# A Helical Minibinder for a BspA Family Surface Protein

The target was a BspA family leucine-rich repeat surface protein from Helicobacter japonicus, possibly represented by just one domain.

Target sequence: MSHKIGQSLKNLVKDKKIYLGDIDVSKVRDFTSLFEKSRRKDFSGIESWETSHVTTMRKCFCGAVHFNENIESWNVSKVKNMSQMFMATDTFNQPLNKWDTSSVTNMSEMFESATSINPLINGR

Starting binder sequence: MIEEERESLIRAIDRYIEELGGSSDPEIVEKLELMRELLENVKKEKALDDIYEELFKIVKKALKRRRR

In silico complex, binder last:
Amino acid sequence: MSHKIGQSLKNLVKDKKIYLGDIDVSKVRDFTSLFEKSRRKDFSGIESWETSHVTTMRKCFCGAVHFNENIESWNVSKVKNMSQMFMATDTFNQPLNKWDTSSVTNMSEMFESATSINPLINGR
Amino acid sequence: MIEEERESLIRAIDRYIEELGGSSDPEIVEKLELMRELLENVKKEKALDDIYEELFKIVKKALKRRRR
């Protein structure tokens, strides 16, 4: 019987009693909406997740209003879709420069709604 | 070709970061820096187009808010 791994993982990460670093995601392919609208304030442990099989991270942290964990170490080389990954996550500001985004084909609205007040742009 | 477009977009982002660097609104500069970092390894035209669209929205919102 094939179980919906993404749904089971979503249920696990909603349980604030579970340390996220104890969750084995090494065979997971789909991080769609994994932490969407999460109210967690502590995401420690996910930085150690083995993400090399993940192919989509669509909406993974969409609306996770407290998310600001360093996930630079995540392997995103097989990820195709990052759309809305950080939509409405105003707190996120961690380095992403080590990410191999060469397989990504969708980055739409990754940071949408992060701009509430903008300084004036001189050159307009 | 796609490399030229990526480099041109990176230069545009760097220009906006410089113009805003010392601004009292660091949130926009932080997002621009994240977009720049994502672009360094982009190989697919659609992903490049998606980042360009997001940059345009950020600039448009900045201009719209300034005009109010």
């Amino acid at each position: 019987m094939s179980h919906k791994i993404g749904q089971s993982l979503k249920n696990l990460v909603k349980d604030k009693k579970i340390y996220l670093g104890d969750i084995d995601v090494s065979k997971v392919r789909d991080f769609t909406s994994l932490f969407e609208k999460s109210r967690r304030k502590d995401f420690s442990g996910i930085e150690s997740w083995e993400t090399s099989h993940v192919t989509t991270m669509r909406k993974c942290f969409c609306g996770a209003v407290h998310f600001n964990e360093n996930i630079e170490s995540w392997n995103v080389s097989k990820v195709k879709n990052m759309s809305q990954m950080f939509m409405a996550t105003d707190t996120f500001n961690q380095p992403l420069n080590k990410w191999d985004t060469s397989s990504v084909t969708n980055m739409s609205e990754m940071f949408e709604s992060a701009t509430s007040i903008n300084p004036l742009i001189n050159g307009r | 070709m796609i490399e030229e477009e990526r480099e041109s977009l990176i230069r545009a982002i760097d220009r906006y970061i410089e113009e805003l660097g010392g601004s009292s609104d660091p949130e926009i500069v932080e997002k621009l820096e994240l977009m720049r970092e994502l672009l360094e390894n982009v190989k697919k035209e659609k992903a490049l187009d998606d980042i360009y669209e997001e940059l345009f929205k950020i600039v448009k919102k900045a201009l719209k808010r300034r005009r109010r």

The site lay in loops running from about Asp90 to Thr115, a mixture of hydrophobic, small polar and acidic residues. The binder had 68 residues, so positions up to 68 below are the binder's and all higher ones are the target's. All structures and binding outcomes described here were computed, not measured.

## Step 1: E19Y

E19Y replaced a helix 1 glutamate that had no lasting contact with the target. Predicted affinity fell sharply. The variant could not be placed reliably, and the contacts did not explain why.

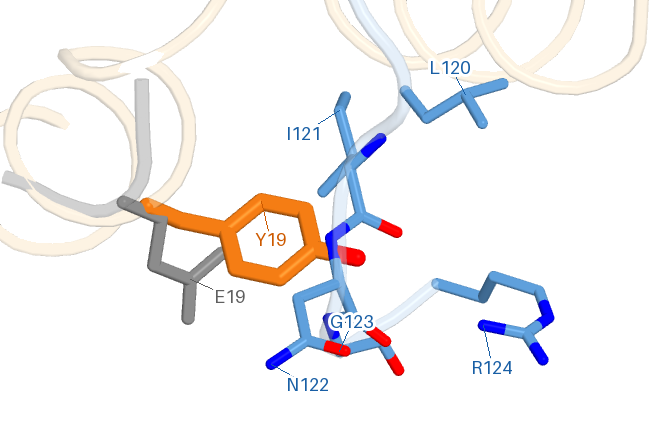
E19Y overlaid on the earlier pose, with the old side chain gray, the new one orange and target residues Leu120 to Arg124 blue. Only one of the repeated predictions is pictured each time, with dashes for its possible hydrogen bonds; the text counts only contacts that most of the models share.

## Step 2: S23D and D50Y

S23D altered a loop serine without stable target contacts, while D50Y replaced a helix 3 aspartate that lay against Met107 and Ser108 and hydrogen-bonded to their backbone. Following these changes, the complex showed greatly impaired predicted binding. No dependable pose emerged. Tyrosine may have been too bulky for the aspartate's role, although neither change was tested alone.

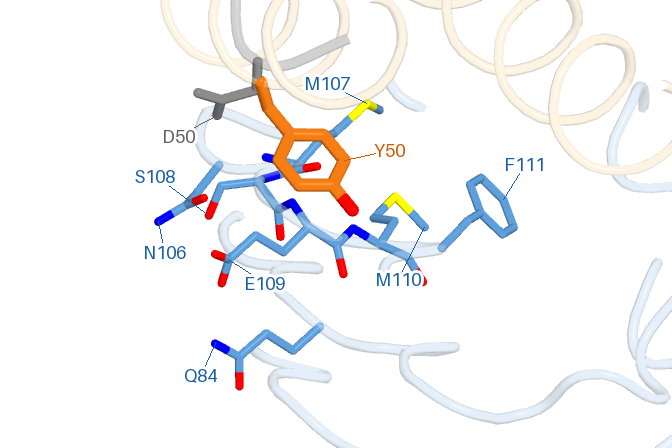
D50Y overlaid on the earlier pose, with target residues Gln84 and Asn106 to Phe111.

## Step 3: L20G, E54R and R65F

L20G, E54R and R65F came together. Leu20 had no persistent target partner, Glu54 hydrogen-bonded to the backbone from Glu109 to Glu112, and Arg65 touched Ile117. The combination was predicted to weaken binding. Arg54 formed a salt bridge with Glu112 but gave up the backbone bonds, and neither Gly20 nor Phe65 engaged the target. These losses, or a helix loosened by glycine, may have outweighed the better charge match.

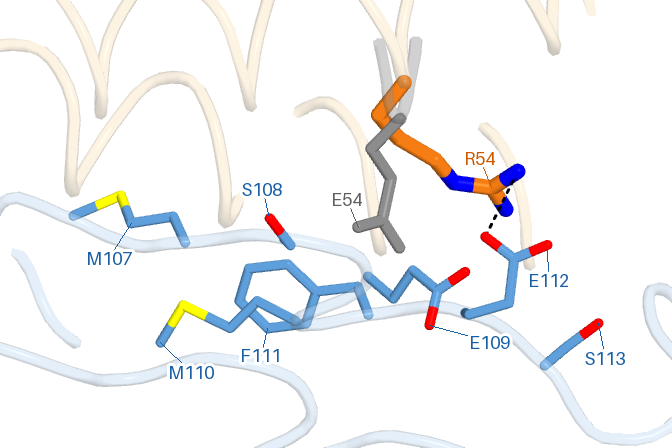
E54R with target residues Met107 to Ser113.

## Step 4: E30N

E30N shortened a helix 2 side chain that rested against Asn93. Applied to the best design so far, still the starting sequence, it favored predicted binding and was kept. Asn30 preserved that contact and added a hydrogen bond to the Phe92 backbone. The likely advantage was its neutral amide, which can donate hydrogen bonds as a carboxylate cannot.

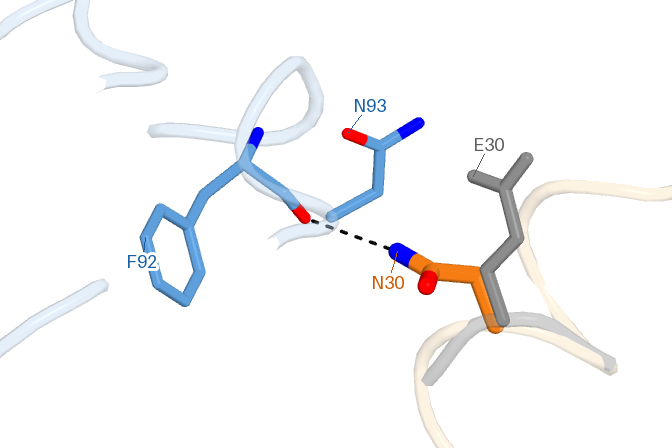
E30N with target residues Phe92 and Asn93.

## Step 5: E27D, N30P and L38I

E27D shortened the glutamate beside Asp90, N30P replaced the new asparagine, and L38I reshaped a leucine nestled among Leu96, Trp99, Met110 and Phe111. The set was a loss for predicted binding. Asp27 still faced a like charge, Pro30 lost the Phe92 bond, and Ile38 exchanged Trp99 for Met107. Proline may also have distorted helix 2, but the individual effects could not be separated.

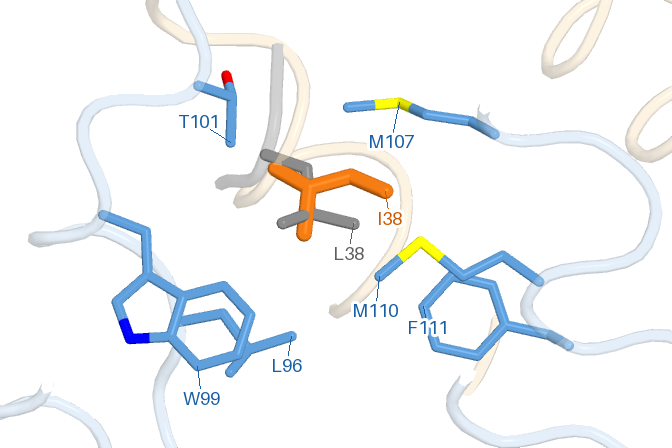
L38I with target residues including Leu96, Trp99, Met107 and Phe111.

## Step 6: A47G

A47G removed a helix 3 methyl group that sat against Thr105 and Met107. Computed affinity dropped steeply, and no reliable binding arrangement was found. Glycine probably sacrificed both close packing and helix stability.

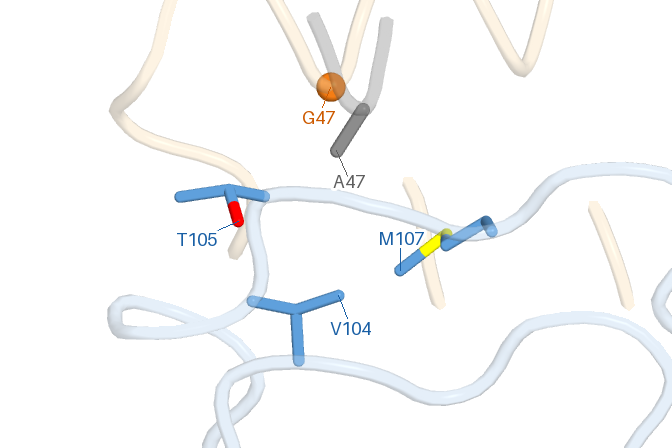
A47G with target residues Val104, Thr105 and Met107.

## Step 7: K31H, K43H and A47H

K31H, K43H and A47H introduced three histidines. Lys31 had paired with Asp90 and bonded to the Phe111 backbone, Lys43 had touched Ser102, and Ala47 had met Thr105 and Met107. Following the changes, modelled binding was severely impaired and the binder's placement became uncertain. Crowding at position 47 and loss of the Lys31 salt bridge were both plausible causes.

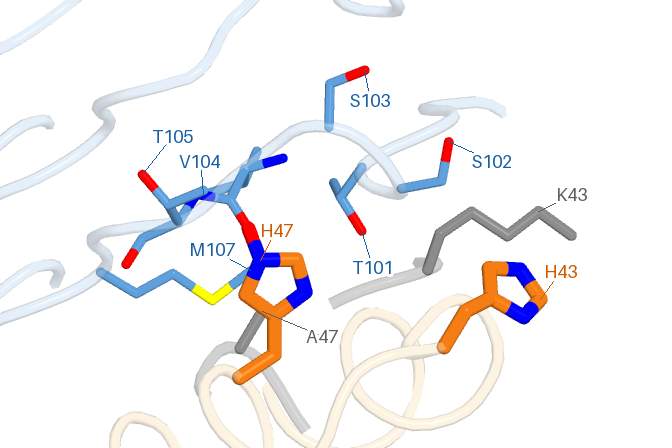
A47H and K43H with target residues Thr101 to Thr105 and Met107.

## Step 8: N41T and K57R

N41T changed the end of helix 2, where asparagine bonded to the backbone of Trp99 and Ser102, and K57R replaced a lysine paired with Glu112. The pair was predicted to strengthen binding and was carried forward. Thr41 kept those bonds and added others to the backbone and side chain of Thr101, while Arg57 maintained the salt bridge. Either threonine's hydroxyl or arginine's broader charged group could have helped.

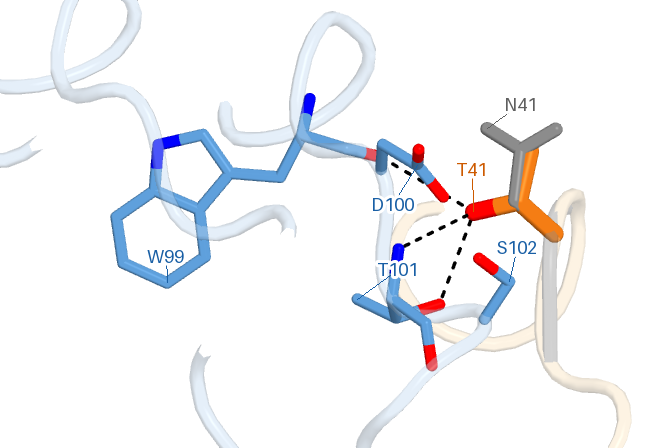
N41T with target residues Trp99 to Ser102.

## Step 9: L34Q

L34Q put an amide where a helix 2 leucine contacted Phe92, Leu96 and Phe111. Applied to the best design so far, it disfavored predicted binding. Gln34 kept those neighbors and bonded to the backbone of Phe92 and Gln94, while Glu37 lost its bond to the Asn97 backbone. In this background, burying a polar group may have cost more than the new bonds returned.

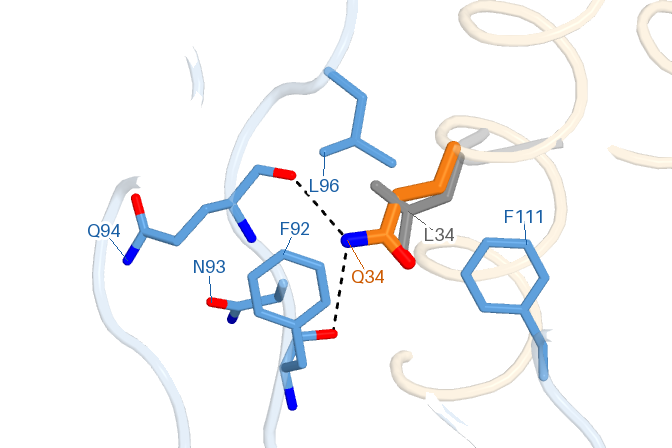
L34Q with target residues including Phe92, Leu96 and Phe111.

## Step 10: M35L and V42L

M35L introduced a branched side chain against Phe111, and V42L enlarged a loop valine that touched Met107 and bonded through its backbone to Thr101. The pair was a large loss for predicted binding. With no trustworthy pose to inspect, a poor steric fit at either position remained only a conjecture.

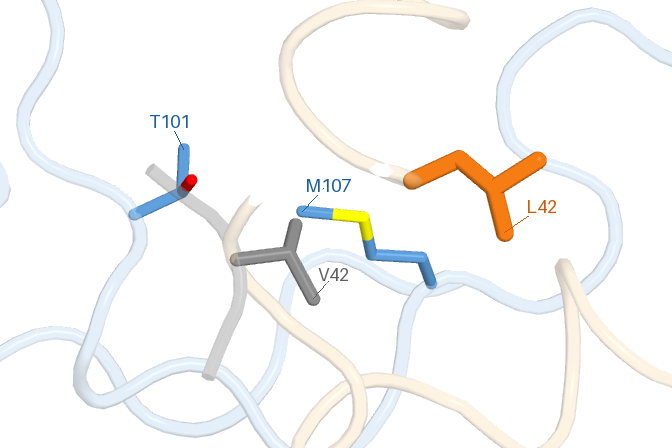
V42L overlaid on the earlier pose, with target residues Thr101 and Met107.

## Step 11: K61R

K61R replaced a helix 3 lysine that paired with Glu112 and hydrogen-bonded to Ser116. Predicted affinity stayed about the same, and lysine was retained. Arg61 only grazed Glu112 and Ser113, suggesting that the original contacts contributed little.

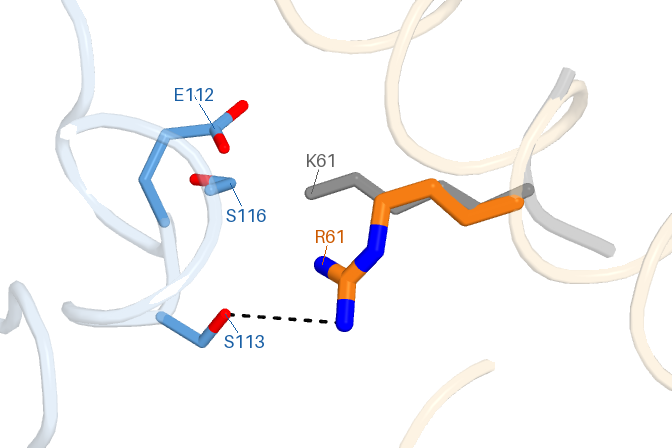
K61R with target residues Glu112, Ser113 and Ser116.

## Step 12: L34Q, K44S and K61R

L34Q, beside the target's phenylalanines, and K61R, beside Glu112, were combined with K44S, which shortened a loop lysine lying along Ser103, Val104 and Thr105. Following these changes, computed binding was greatly impaired. Gln34 repeated its backbone bonds and Arg61 paired with Glu112, but Ser44 reached only Thr105. Lost loop packing may have compounded the cost of L34Q, though K44S was never tested alone.

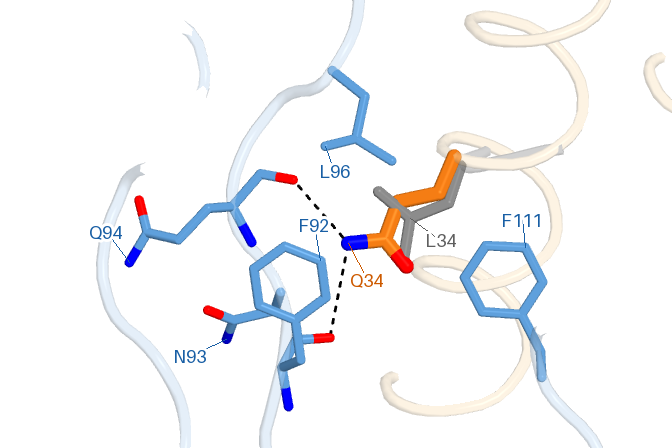
L34Q with target residues including Phe92, Gln94 and Phe111.

## Step 13: K43Q, I51M and E54N

K43Q and I51M altered residues touching Ser102 and Met107, respectively. E54N replaced a glutamate that bonded to the backbone from Met110 to Glu112, close to the latter's negative charge. The calculations predicted stronger binding, and all three changes were kept.

Gln43 and Met51 retained their partners, Asn54 bonded to the backbone of Met107 and Glu109, and Lys61 gained a bond to Ser113. Relieving repulsion while still engaging backbone was a plausible benefit, but no single change could be credited.

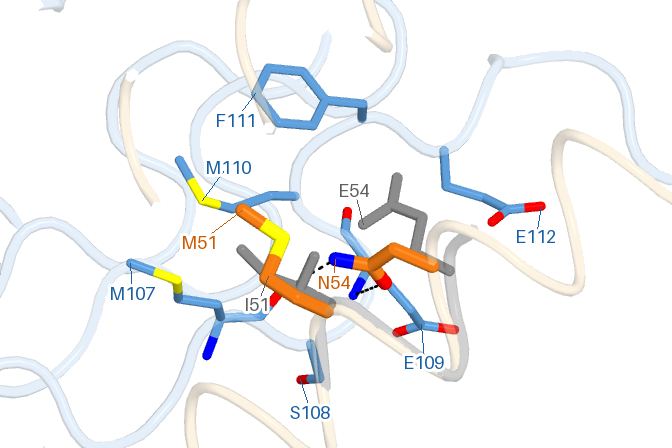
E54N and I51M with target residues Met107 to Glu112.

## Step 14: L34Q and E37A

L34Q again replaced the leucine among Phe92, Leu96 and Phe111, while E37A trimmed a glutamate that bonded to the Leu96 backbone and touched Asn97. Applied to the best design so far, the pair was roughly neutral for predicted binding and was not adopted. Gln34 made its usual backbone bonds, Ala37 touched Leu96 and Asn97, and Met51 reached Phe111, but Asn30 lost its Phe92 bond. Gains and losses may have balanced.

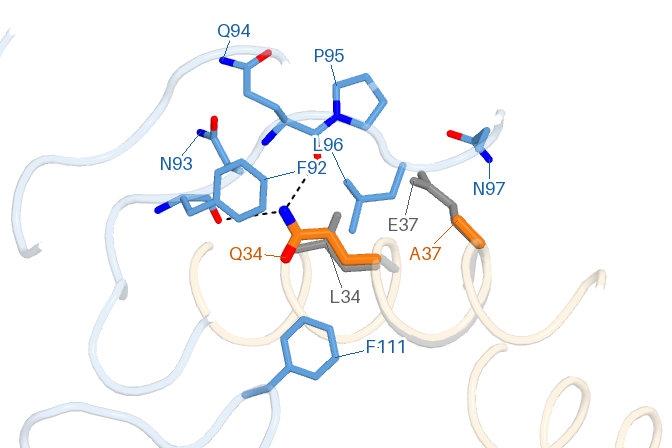
L34Q and E37A with target residues Phe92 to Asn97 and Phe111.

## Step 15: L34Q and K61R

L34Q, in the same hydrophobic cluster, was paired with K61R, at a lysine now bonded to Ser113. The combination was about neutral for modelled binding and was set aside. Gln34 again bonded to Phe92 and Gln94, and Arg61 rested against Ser113. Lys31 traded its Asp90 salt bridge and Phe111 bond for bonds to the Thr89 and Phe92 backbone. The cost of glutamine thus seemed to depend on the surrounding sequence.

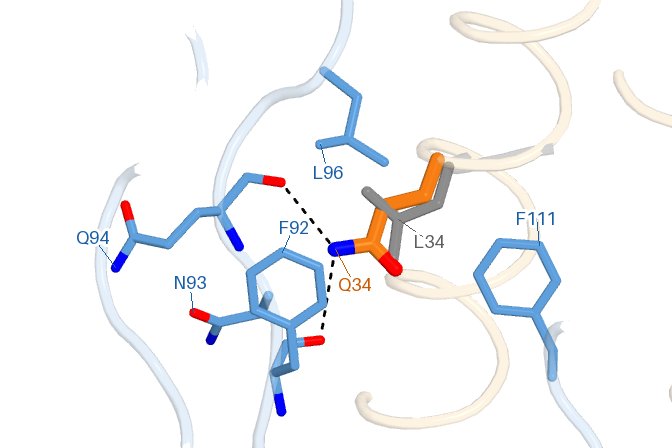
L34Q with target residues Phe92 to Gln94, Leu96 and Phe111.

## Step 16: E27N and T41G

E27N removed a negative charge beside Asp90, and T41G removed the side chain of a threonine bonded to Trp99, Thr101 and Ser102. Expected affinity was little altered, and neither change was kept. Asn27 scarcely reached Asp90, and Gly41 held only the backbone-to-backbone bond with Ser102. Either threonine's additional bonds were dispensable or reduced repulsion offset their loss.

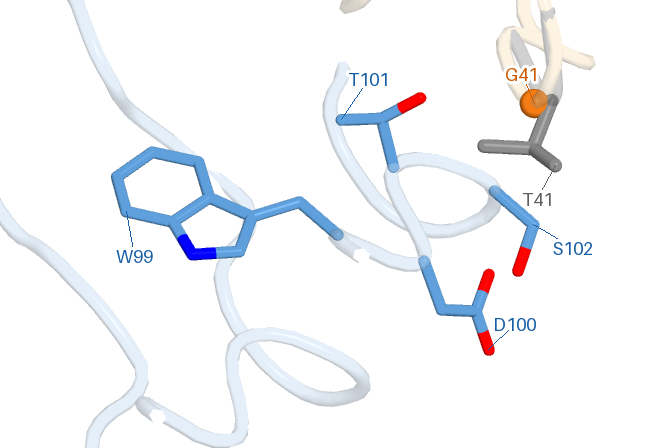
T41G with target residues Trp99 to Ser102.

## Step 17: K61R

K61R was tried alone again, now replacing a lysine bonded to Ser113. Following the change, predicted binding was essentially unchanged, and lysine stayed. Arg61 merely brushed Ser113 and Ser116, consistent with a minor role for this position.

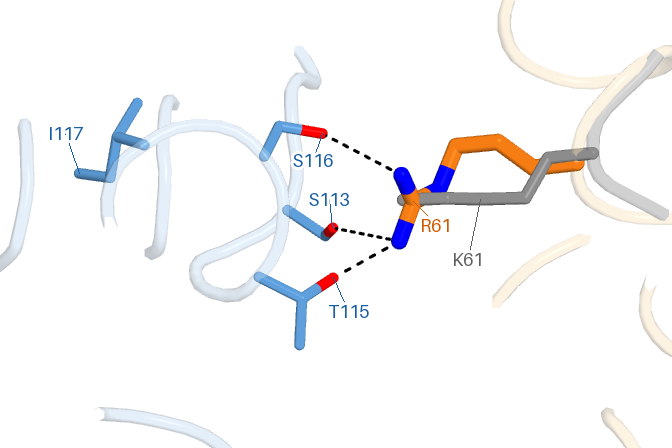
K61R with target residues Ser113 and Thr115 to Ile117.

## Step 18: E27Q

E27Q neutralized the glutamate lying against Asp90. It was predicted to leave binding about the same and was not retained. Gln27 still touched Asp90, and Lys61 regained its salt bridge with Glu112. The like charges at this edge apparently cost little.

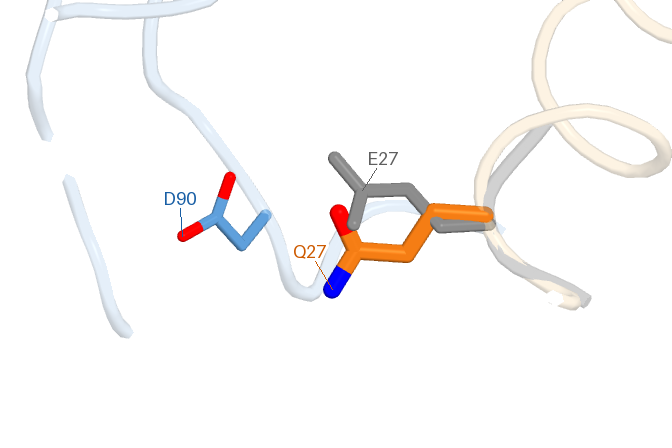
E27Q with target residue Asp90.

## The design with E30N, N41T, K43Q, I51M, E54N and K57R

The best design overall combined the changes from steps 4, 8 and 13. It was predicted to bind far better than the starting design, and its interface was modelled with confidence.

Final binder sequence: MIEEERESLIRAIDRYIEELGGSSDPEIVNKLELMRELLETVQKEKALDDMYENLFRIVKKALKRRRR

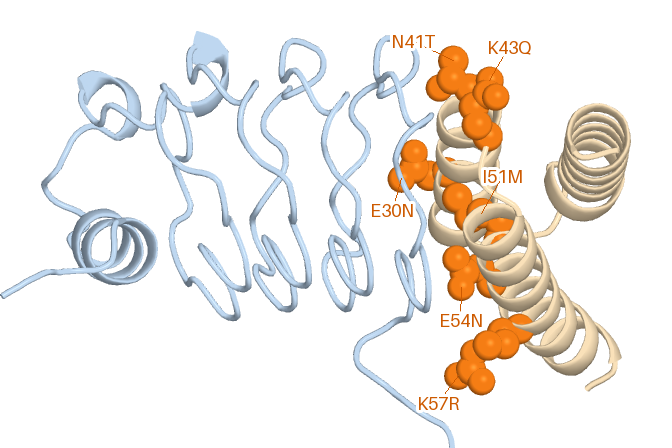
The whole final complex, with the target pale blue, the binder pale orange and side chains that differ from the start as orange spheres.

## What the target wants from a binder

The predictions favored a hydrophobic center, with binder Leu34, Met35 and Leu38 covering the target patch around Leu96 and Phe111, and Val42, Ala47 and Met51 gathered around Met107. Alanine appeared well matched to position 47, whereas position 34 accepted glutamine only in some combinations.

Around this center, the favored design offered short polar side chains to the target's loop backbone: Asn30, the only gain isolated by a single change, together with Thr41, Asp50 and Asn54. The long Lys44 side chain lay along Ser103 to Thr105, while Lys31 and Arg57 supplied positive partners for Asp90 and Glu112. Positions 27 and 61 tolerated similar side chains.

The predictions argued most directly against glycine at 47 and, for unexplained reasons, tyrosine at 19. Combined changes also cautioned, less specifically, against proline at 30, reshaped side chains at 35 or 38, added bulk at 42, 47 or 50, a short side chain at 44, and arginine at 54.